# Mutating a minibinder against an OmpA-like domain

The surface covered by the binder consisted of one face of a helix and two neighbouring loops, where exposed aromatic side chains lay among charged ones. It belonged to an OmpA-like domain-containing protein from a Deltaproteobacteria bacterium. All structures and outcomes described here were computed, and none was checked by experiment.

Target sequence: MQKEEAKPAPPPPPPKAAPAPPPTKEKIVLRGVNFDFDKATIRPDAKVILDEAAAILKRNADVKVNVDGYTDSIGTKEYNQKLSERRAAAVADYLGQQGVNRSNLVPRGFGESNPVDSNKTKEGRAKNRRVELIVLGQ

Starting binder, 83 residues: QKYKVKLRLTKDGVKFKPPKFKGGEPKYYVKLVRRSEADPNYYAVILVDKNGDEHDFIARRSKLKSFLEKRGIDAEIIFDDDQ

The target's helix supplied Tyr79, Lys82, Leu83 and Arg86, while its loops supplied Phe37 to Ala40 and Ile74 to Thr76. Each mutant was made from the best design so far and compared with it.

1. The first mutant combined E37N, D39N and I46V. Binder Glu37, in a loop, had made backbone hydrogen bonds to target Asp38 and Arg86 and packed against Asp38, Lys39, Ala40 and Leu83. Binder Asp39 had touched target Tyr79 and formed a salt bridge with Lys82, while binder Ile46, on a strand, had rested on target Phe37. Predicted binding was far worse, with no reliable placement of the binder. Removing two negative charges near basic target residues may have hurt, as may shortening a hydrophobic contact.

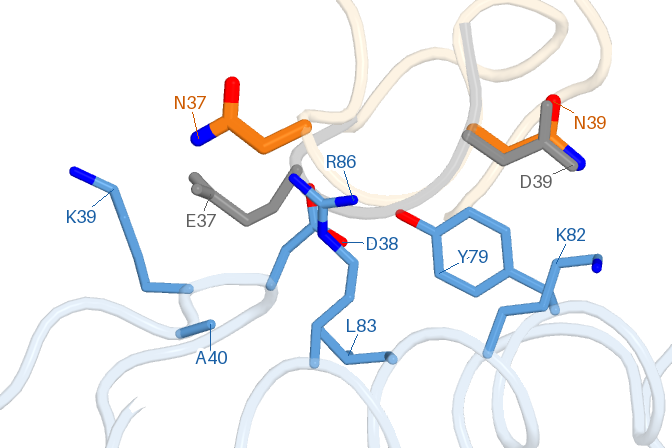
E37N and D39N near target Asp38, Lys82 and Arg86, with old side chains gray, new ones orange and target residues blue. These views use one predicted model apiece and draw its polar contacts as dashes; only those that persist from model to model count as bonds in the text.

2. S36M and Y42F altered a loop serine and a strand tyrosine of the binder, both lying against target Tyr79. This mutant was predicted to bind far worse and could not be positioned with confidence. Methionine may have crowded the target's ring, although the loss of the binder tyrosine's hydroxyl could also have mattered.

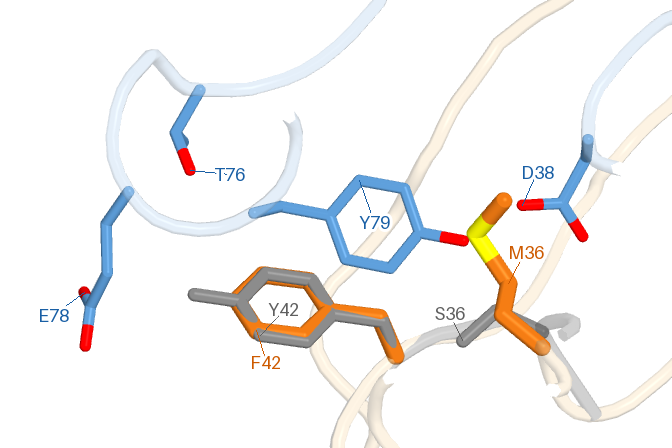
S36M and Y42F near target Thr76 and Tyr79.

3. A44M lengthened a binder strand residue whose methyl group had touched target Phe37 and Asp38. Far worse binding was predicted, and no dependable complex emerged. The space there probably held little more than an alanine.

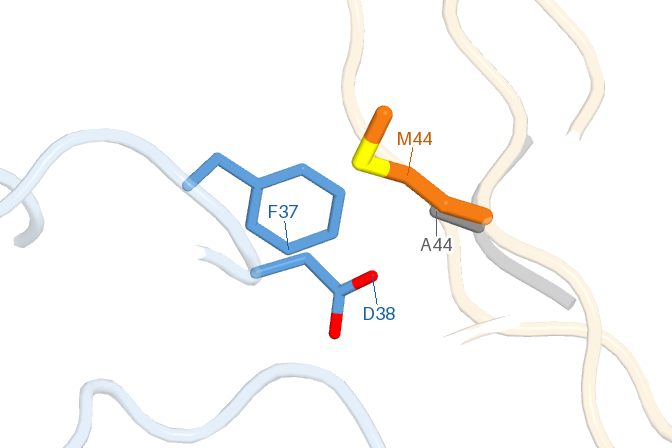
A44M beside target Phe37 and Asp38.

4. S36I placed a branched side chain where binder Ser36 had met target Tyr79. The mutant was predicted to bind far worse, its position left uncertain. Since this mutation came alone, it suggested that bulk was poorly tolerated here.

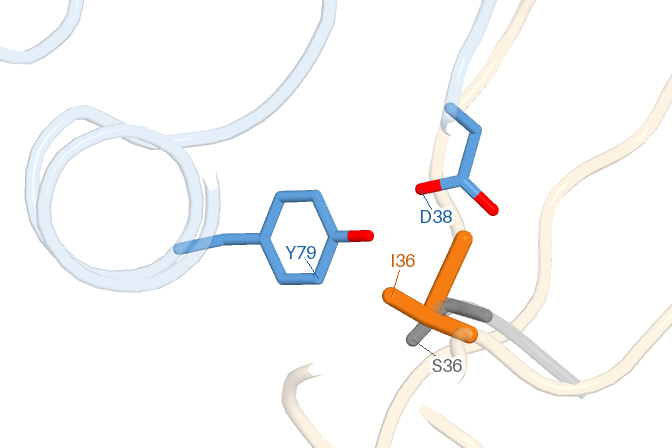
S36I beside target Asp38 and Tyr79.

5. D56Y replaced a binder strand aspartate that had packed against target Phe37. Binding was predicted to be worse. The tyrosine touched both Phe37 and Ile74 of the target, and binder Arg34 gained a hydrogen bond to the target Phe37 backbone. These added contacts did not explain the decline.

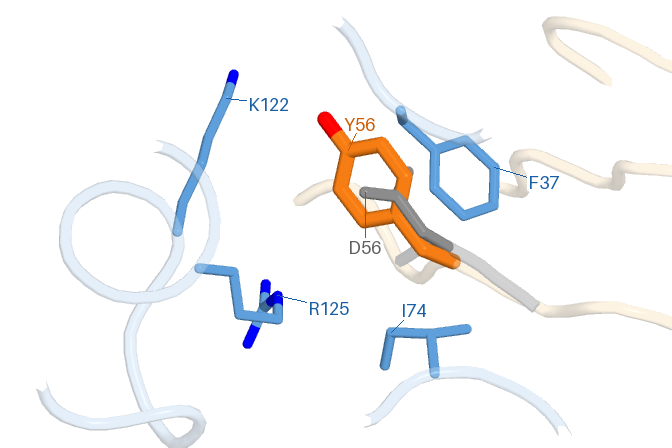
D56Y with target Phe37, Ile74, Lys122 and Arg125.

6. A38Y and D39Q changed adjacent residues of the binder's loop. Ala38 had nestled against target Tyr79, Lys82 and Leu83, and Asp39 had paired with Lys82. The pair was predicted to bind worse. The binder shifted, with its new tyrosine lying against target Ala40 and Arg86 instead. The glutamine hydrogen-bonded to the target Tyr79 backbone but could not retain the salt bridge, and binder Glu37 lost its hold on target Asp38. The large ring may have pushed the loop out of place.

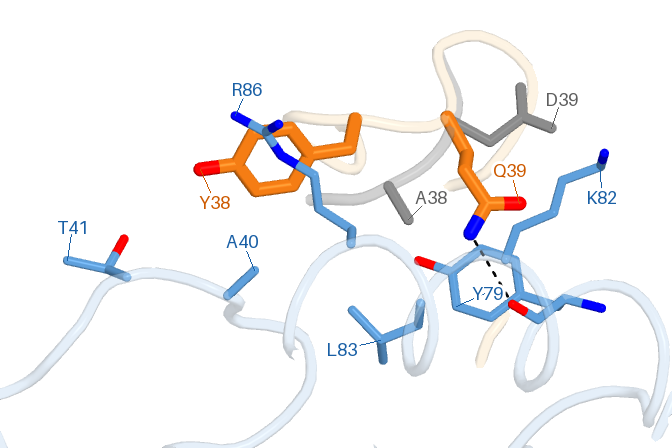
A38Y and D39Q near target Ala40, Tyr79, Lys82 and Arg86.

7. A44F and D56E enlarged two binder strand residues that had touched target Phe37, with Ala44 also reaching Asp38. The prediction was for far worse binding, without a trustworthy arrangement of the chains. Given the result for A44M, crowding at position 44 was the likelier cause.

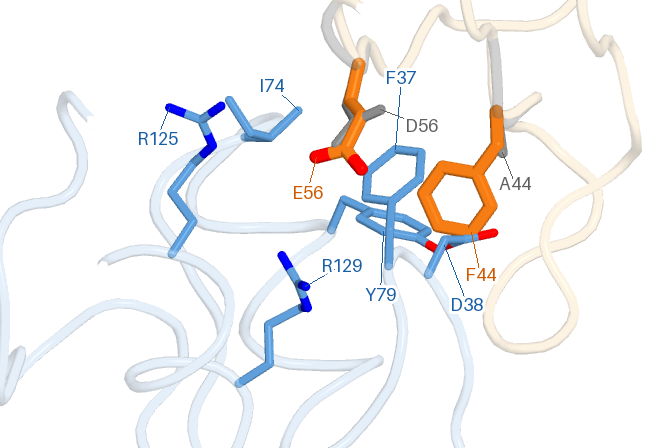
A44F and D56E near target Phe37, Asp38 and Ile74.

8. E37R reversed the charge of binder Glu37, which had lain between target Asp38 and Arg86, and F57L changed a strand residue that had only grazed target Phe37 and Ile74. The mutant was predicted to bind far worse and found no well-defined position. Repulsion from target Lys39 and Arg86 was plausible, though F57L might have disturbed the binder's fold.

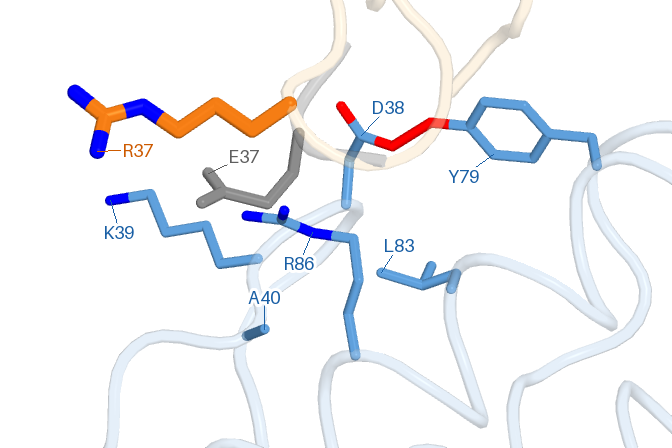
E37R among target Asp38, Lys39, Leu83 and Arg86.

9. R34H and A38W came together. Binder Arg34, on a strand, had formed a salt bridge with target Asp38 and a hydrogen bond to its backbone, while binder Ala38 had sat against the target helix. Predicted binding became far worse. Histidine made neither bond and merely brushed target Lys39. Tryptophan touched target Tyr79, Leu83 and Arg86, but binder Glu37 came away from target Asp38 and Lys39. Both the lost ion pair and the added bulk may have contributed.

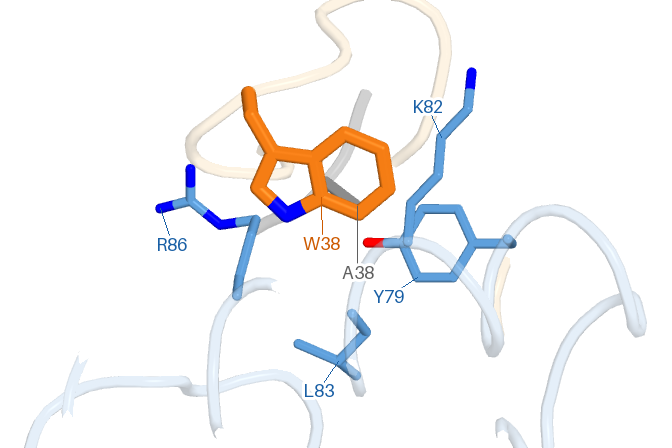
A38W with target Tyr79, Lys82, Leu83 and Arg86.

10. D56W and I58H lay on one binder strand. Asp56 had touched target Phe37, and Ile58 had packed among target Phe37, Asp38, Ile74, Gly75 and Tyr79. This combination was predicted to bind far worse. Tryptophan reached target Lys122 and histidine kept all of isoleucine's neighbours, but binder Ala44 parted from target Phe37. A polar ring probably suited this largely nonpolar hollow poorly, and the tryptophan may have added strain.

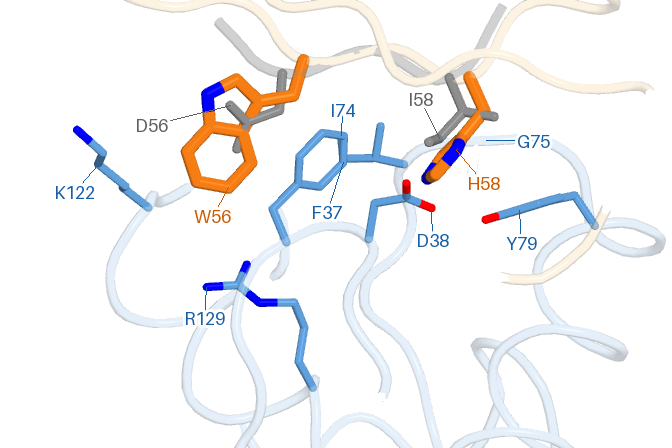
I58H and D56W near target Phe37, Ile74, Tyr79 and Lys122.

11. V45A and I58V trimmed two binder strand residues, the first scarcely touching target Phe37 and the second filling the hollow beside it. Worse binding was predicted. Valine no longer reached target Asp38 or Ile74, and the binder's loop lost some packing, although its Ser36 gained a hydrogen bond to target Asp38. The hollow may have been underfilled, but the effect of V45A could not be separated.

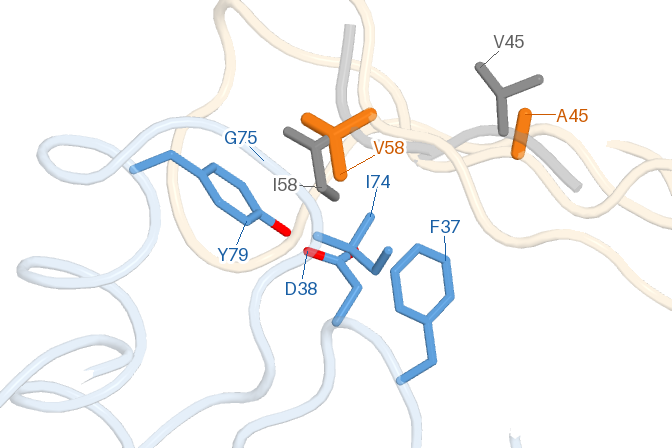
I58V and V45A near target Phe37, Asp38, Ile74 and Tyr79.

12. R35Q changed a binder strand residue in marginal contact with target Asp38, and Y42W enlarged the ring that had rested on target Tyr79. The mutant was predicted to bind better and became the best design so far. Glutamine remained marginal, whereas tryptophan spanned target Tyr79 and Thr76, and binder Glu37 gained packing against target Arg86. The broader ring was the likelier source of the gain, though neither mutation was tried alone.

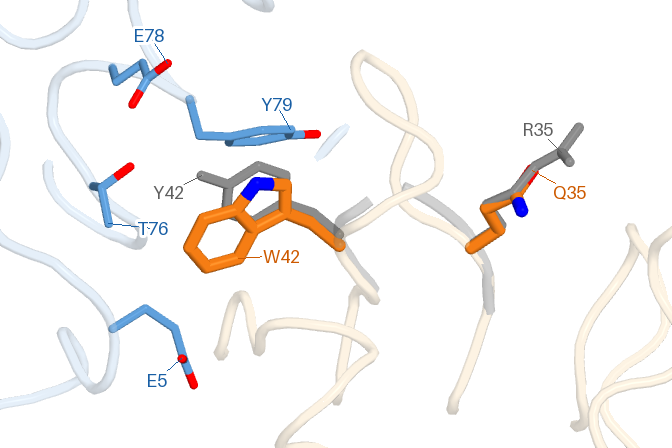
Y42W and R35Q with target Thr76, Glu78 and Tyr79.

13. E37K replaced binder Glu37, whose backbone by now hydrogen-bonded to target Asp38, Tyr79 and Arg86. Far worse binding was predicted, and the binder had no credible position. Lysine has the same backbone groups, so the side chain was implicated, probably because it brought positive charge near target Lys39 and Arg86.

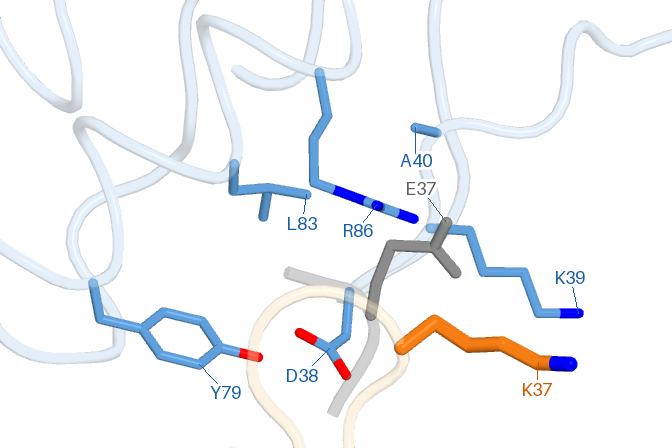
E37K among target Asp38, Lys39, Tyr79 and Arg86.

14. S36A removed the hydroxyl of binder Ser36, which in the best design so far both touched and hydrogen-bonded to target Tyr79. Predicted binding was better, and the mutation was carried forward. Alanine kept the packing without the hydrogen bond. Together with S36I, this suggested that a small, close-fitting side chain mattered more than a polar one.

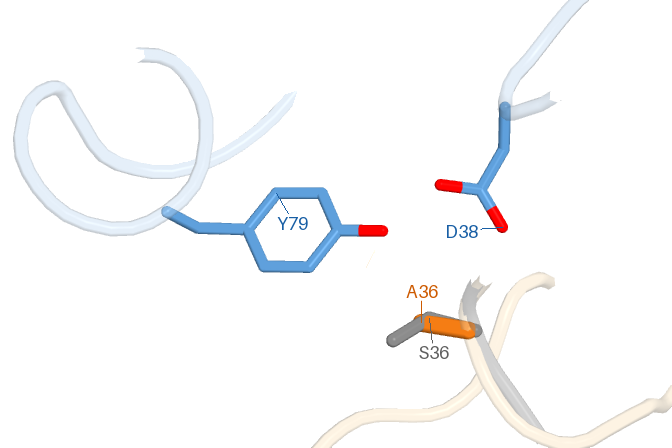
S36A beside target Asp38 and Tyr79.

15. E37R, D39W and D56M replaced three acidic binder residues: Glu37 near target Arg86, Asp39 paired with target Lys82, and Asp56 against target Phe37. The triple mutant was predicted to bind far worse, with no convincing complex. The charge reversal at position 37 might have sufficed, but a salt-bridge partner had been removed too.

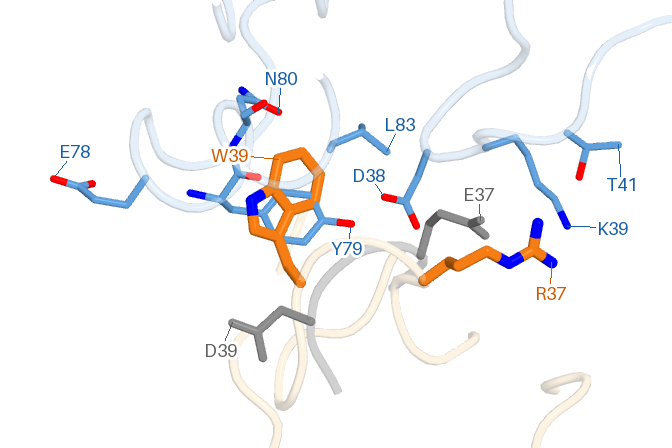
E37R and D39W near target Asp38, Lys39, Tyr79 and Leu83.

16. F16L and R60E, on binder strands, and S62K, in a loop, changed residues with no lasting contact with the target. Better binding was predicted, making this the best design so far. The new residues also lacked steady contacts, and binder Glu37 lost its packing on target Arg86. The interface offered no explanation, though an effect on the binder's own structure was possible.

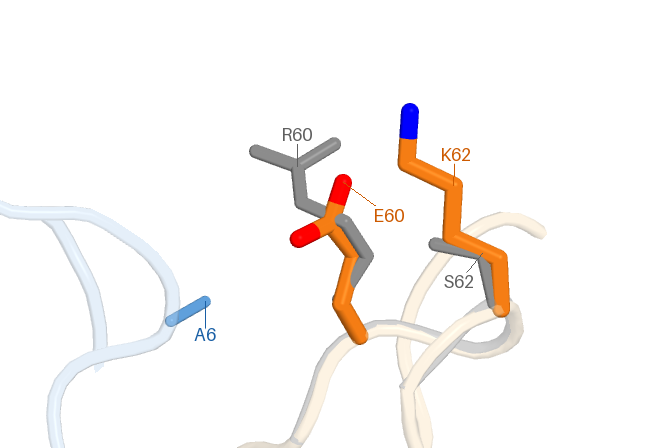
R60E and S62K with target Ala6.

17. E37D shortened binder Glu37, which had packed against target Asp38, Lys39, Ala40 and Leu83, and A44Q enlarged the alanine facing target Phe37 and Asp38. The mutant was predicted to bind far worse. Aspartate gained a salt bridge with target Arg86 but packed only against Asp38, and glutamine touched only Phe37. As the binder shifted, its Arg34 lost the hydrogen bond to the target Asp38 backbone and its Ile46 left target Phe37. Crowding at position 44 and shorter reach at 37 probably outweighed the new ion pair.

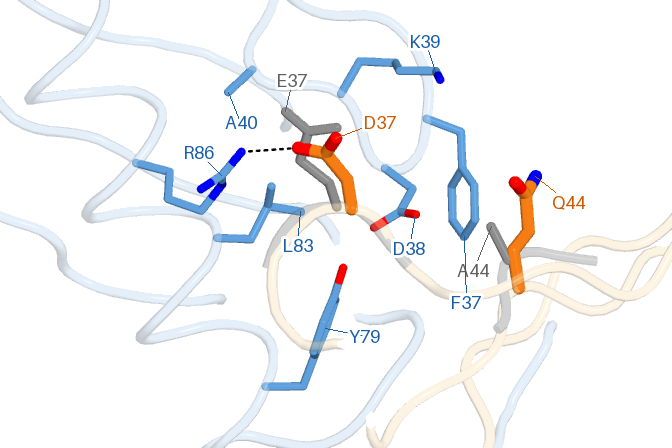
E37D and A44Q near target Phe37, Asp38, Leu83 and Arg86.

18. Y28E and V45Q altered binder strand residues, of which Tyr28 had no steady target contact and Val45 had only skimmed target Phe37. Predicted binding was far worse, and the binder's placement was unreliable. With so little contact at stake, the polar replacements may instead have destabilized the binder's sheet.

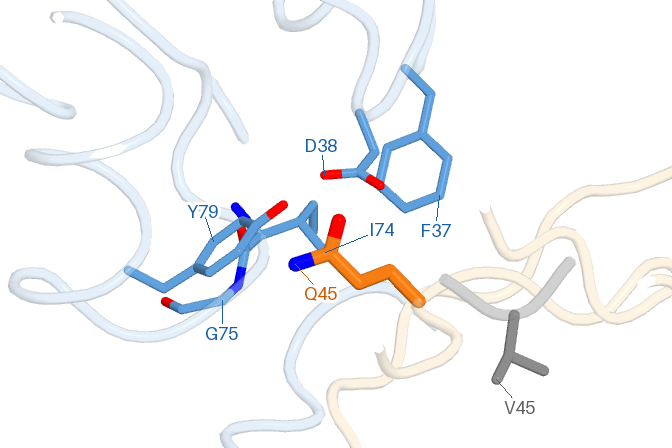
V45Q near target Phe37, Asp38 and Ile74.

The best design overall was mutant 16, which carried F16L, R35Q, S36A, Y42W, R60E and S62K. It was predicted to bind far better than the starting design, and its interface was modelled with confidence.

Final sequence: QKYKVKLRLTKDGVKLKPPKFKGGEPKYYVKLVRQAEADPNWYAVILVDKNGDEHDFIAERKKLKSFLEKRGIDAEIIFDDDQ

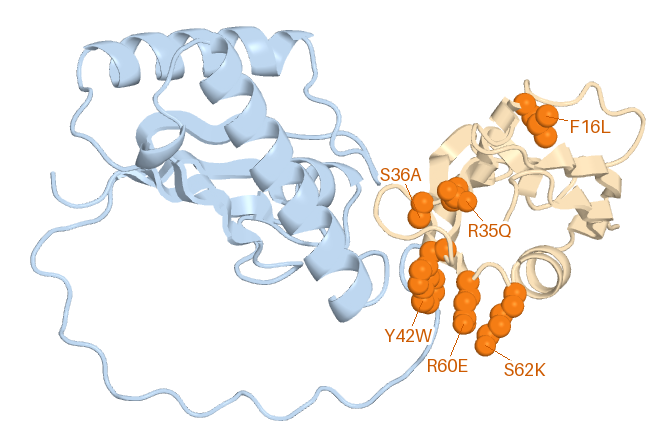
The final complex, with the target pale blue, the binder pale orange and side chains differing from the start shown as orange spheres.

The predictions favored a binder that fitted closely around the target's two exposed rings. At target Tyr79, they favored alanines at binder positions 36 and 38 and a tryptophan at 42 that also reached target Thr76. At target Phe37, they favored a small Ala44 alongside the aliphatic Ile46 and Ile58, with aspartate preferred to tyrosine at 56. The best design also retained binder Arg34 paired with target Asp38, binder Asp39 paired with target Lys82, and binder Glu37 supplying backbone hydrogen bonds and packing.

Single mutations argued most directly against bulk at binder positions 36 and 44, positive charge at 37 and a large ring at 56. Combined mutations suggested also avoiding large rings at 38, smaller or polar residues at 58, loss of the salt bridges and polar replacements at 28 and 45.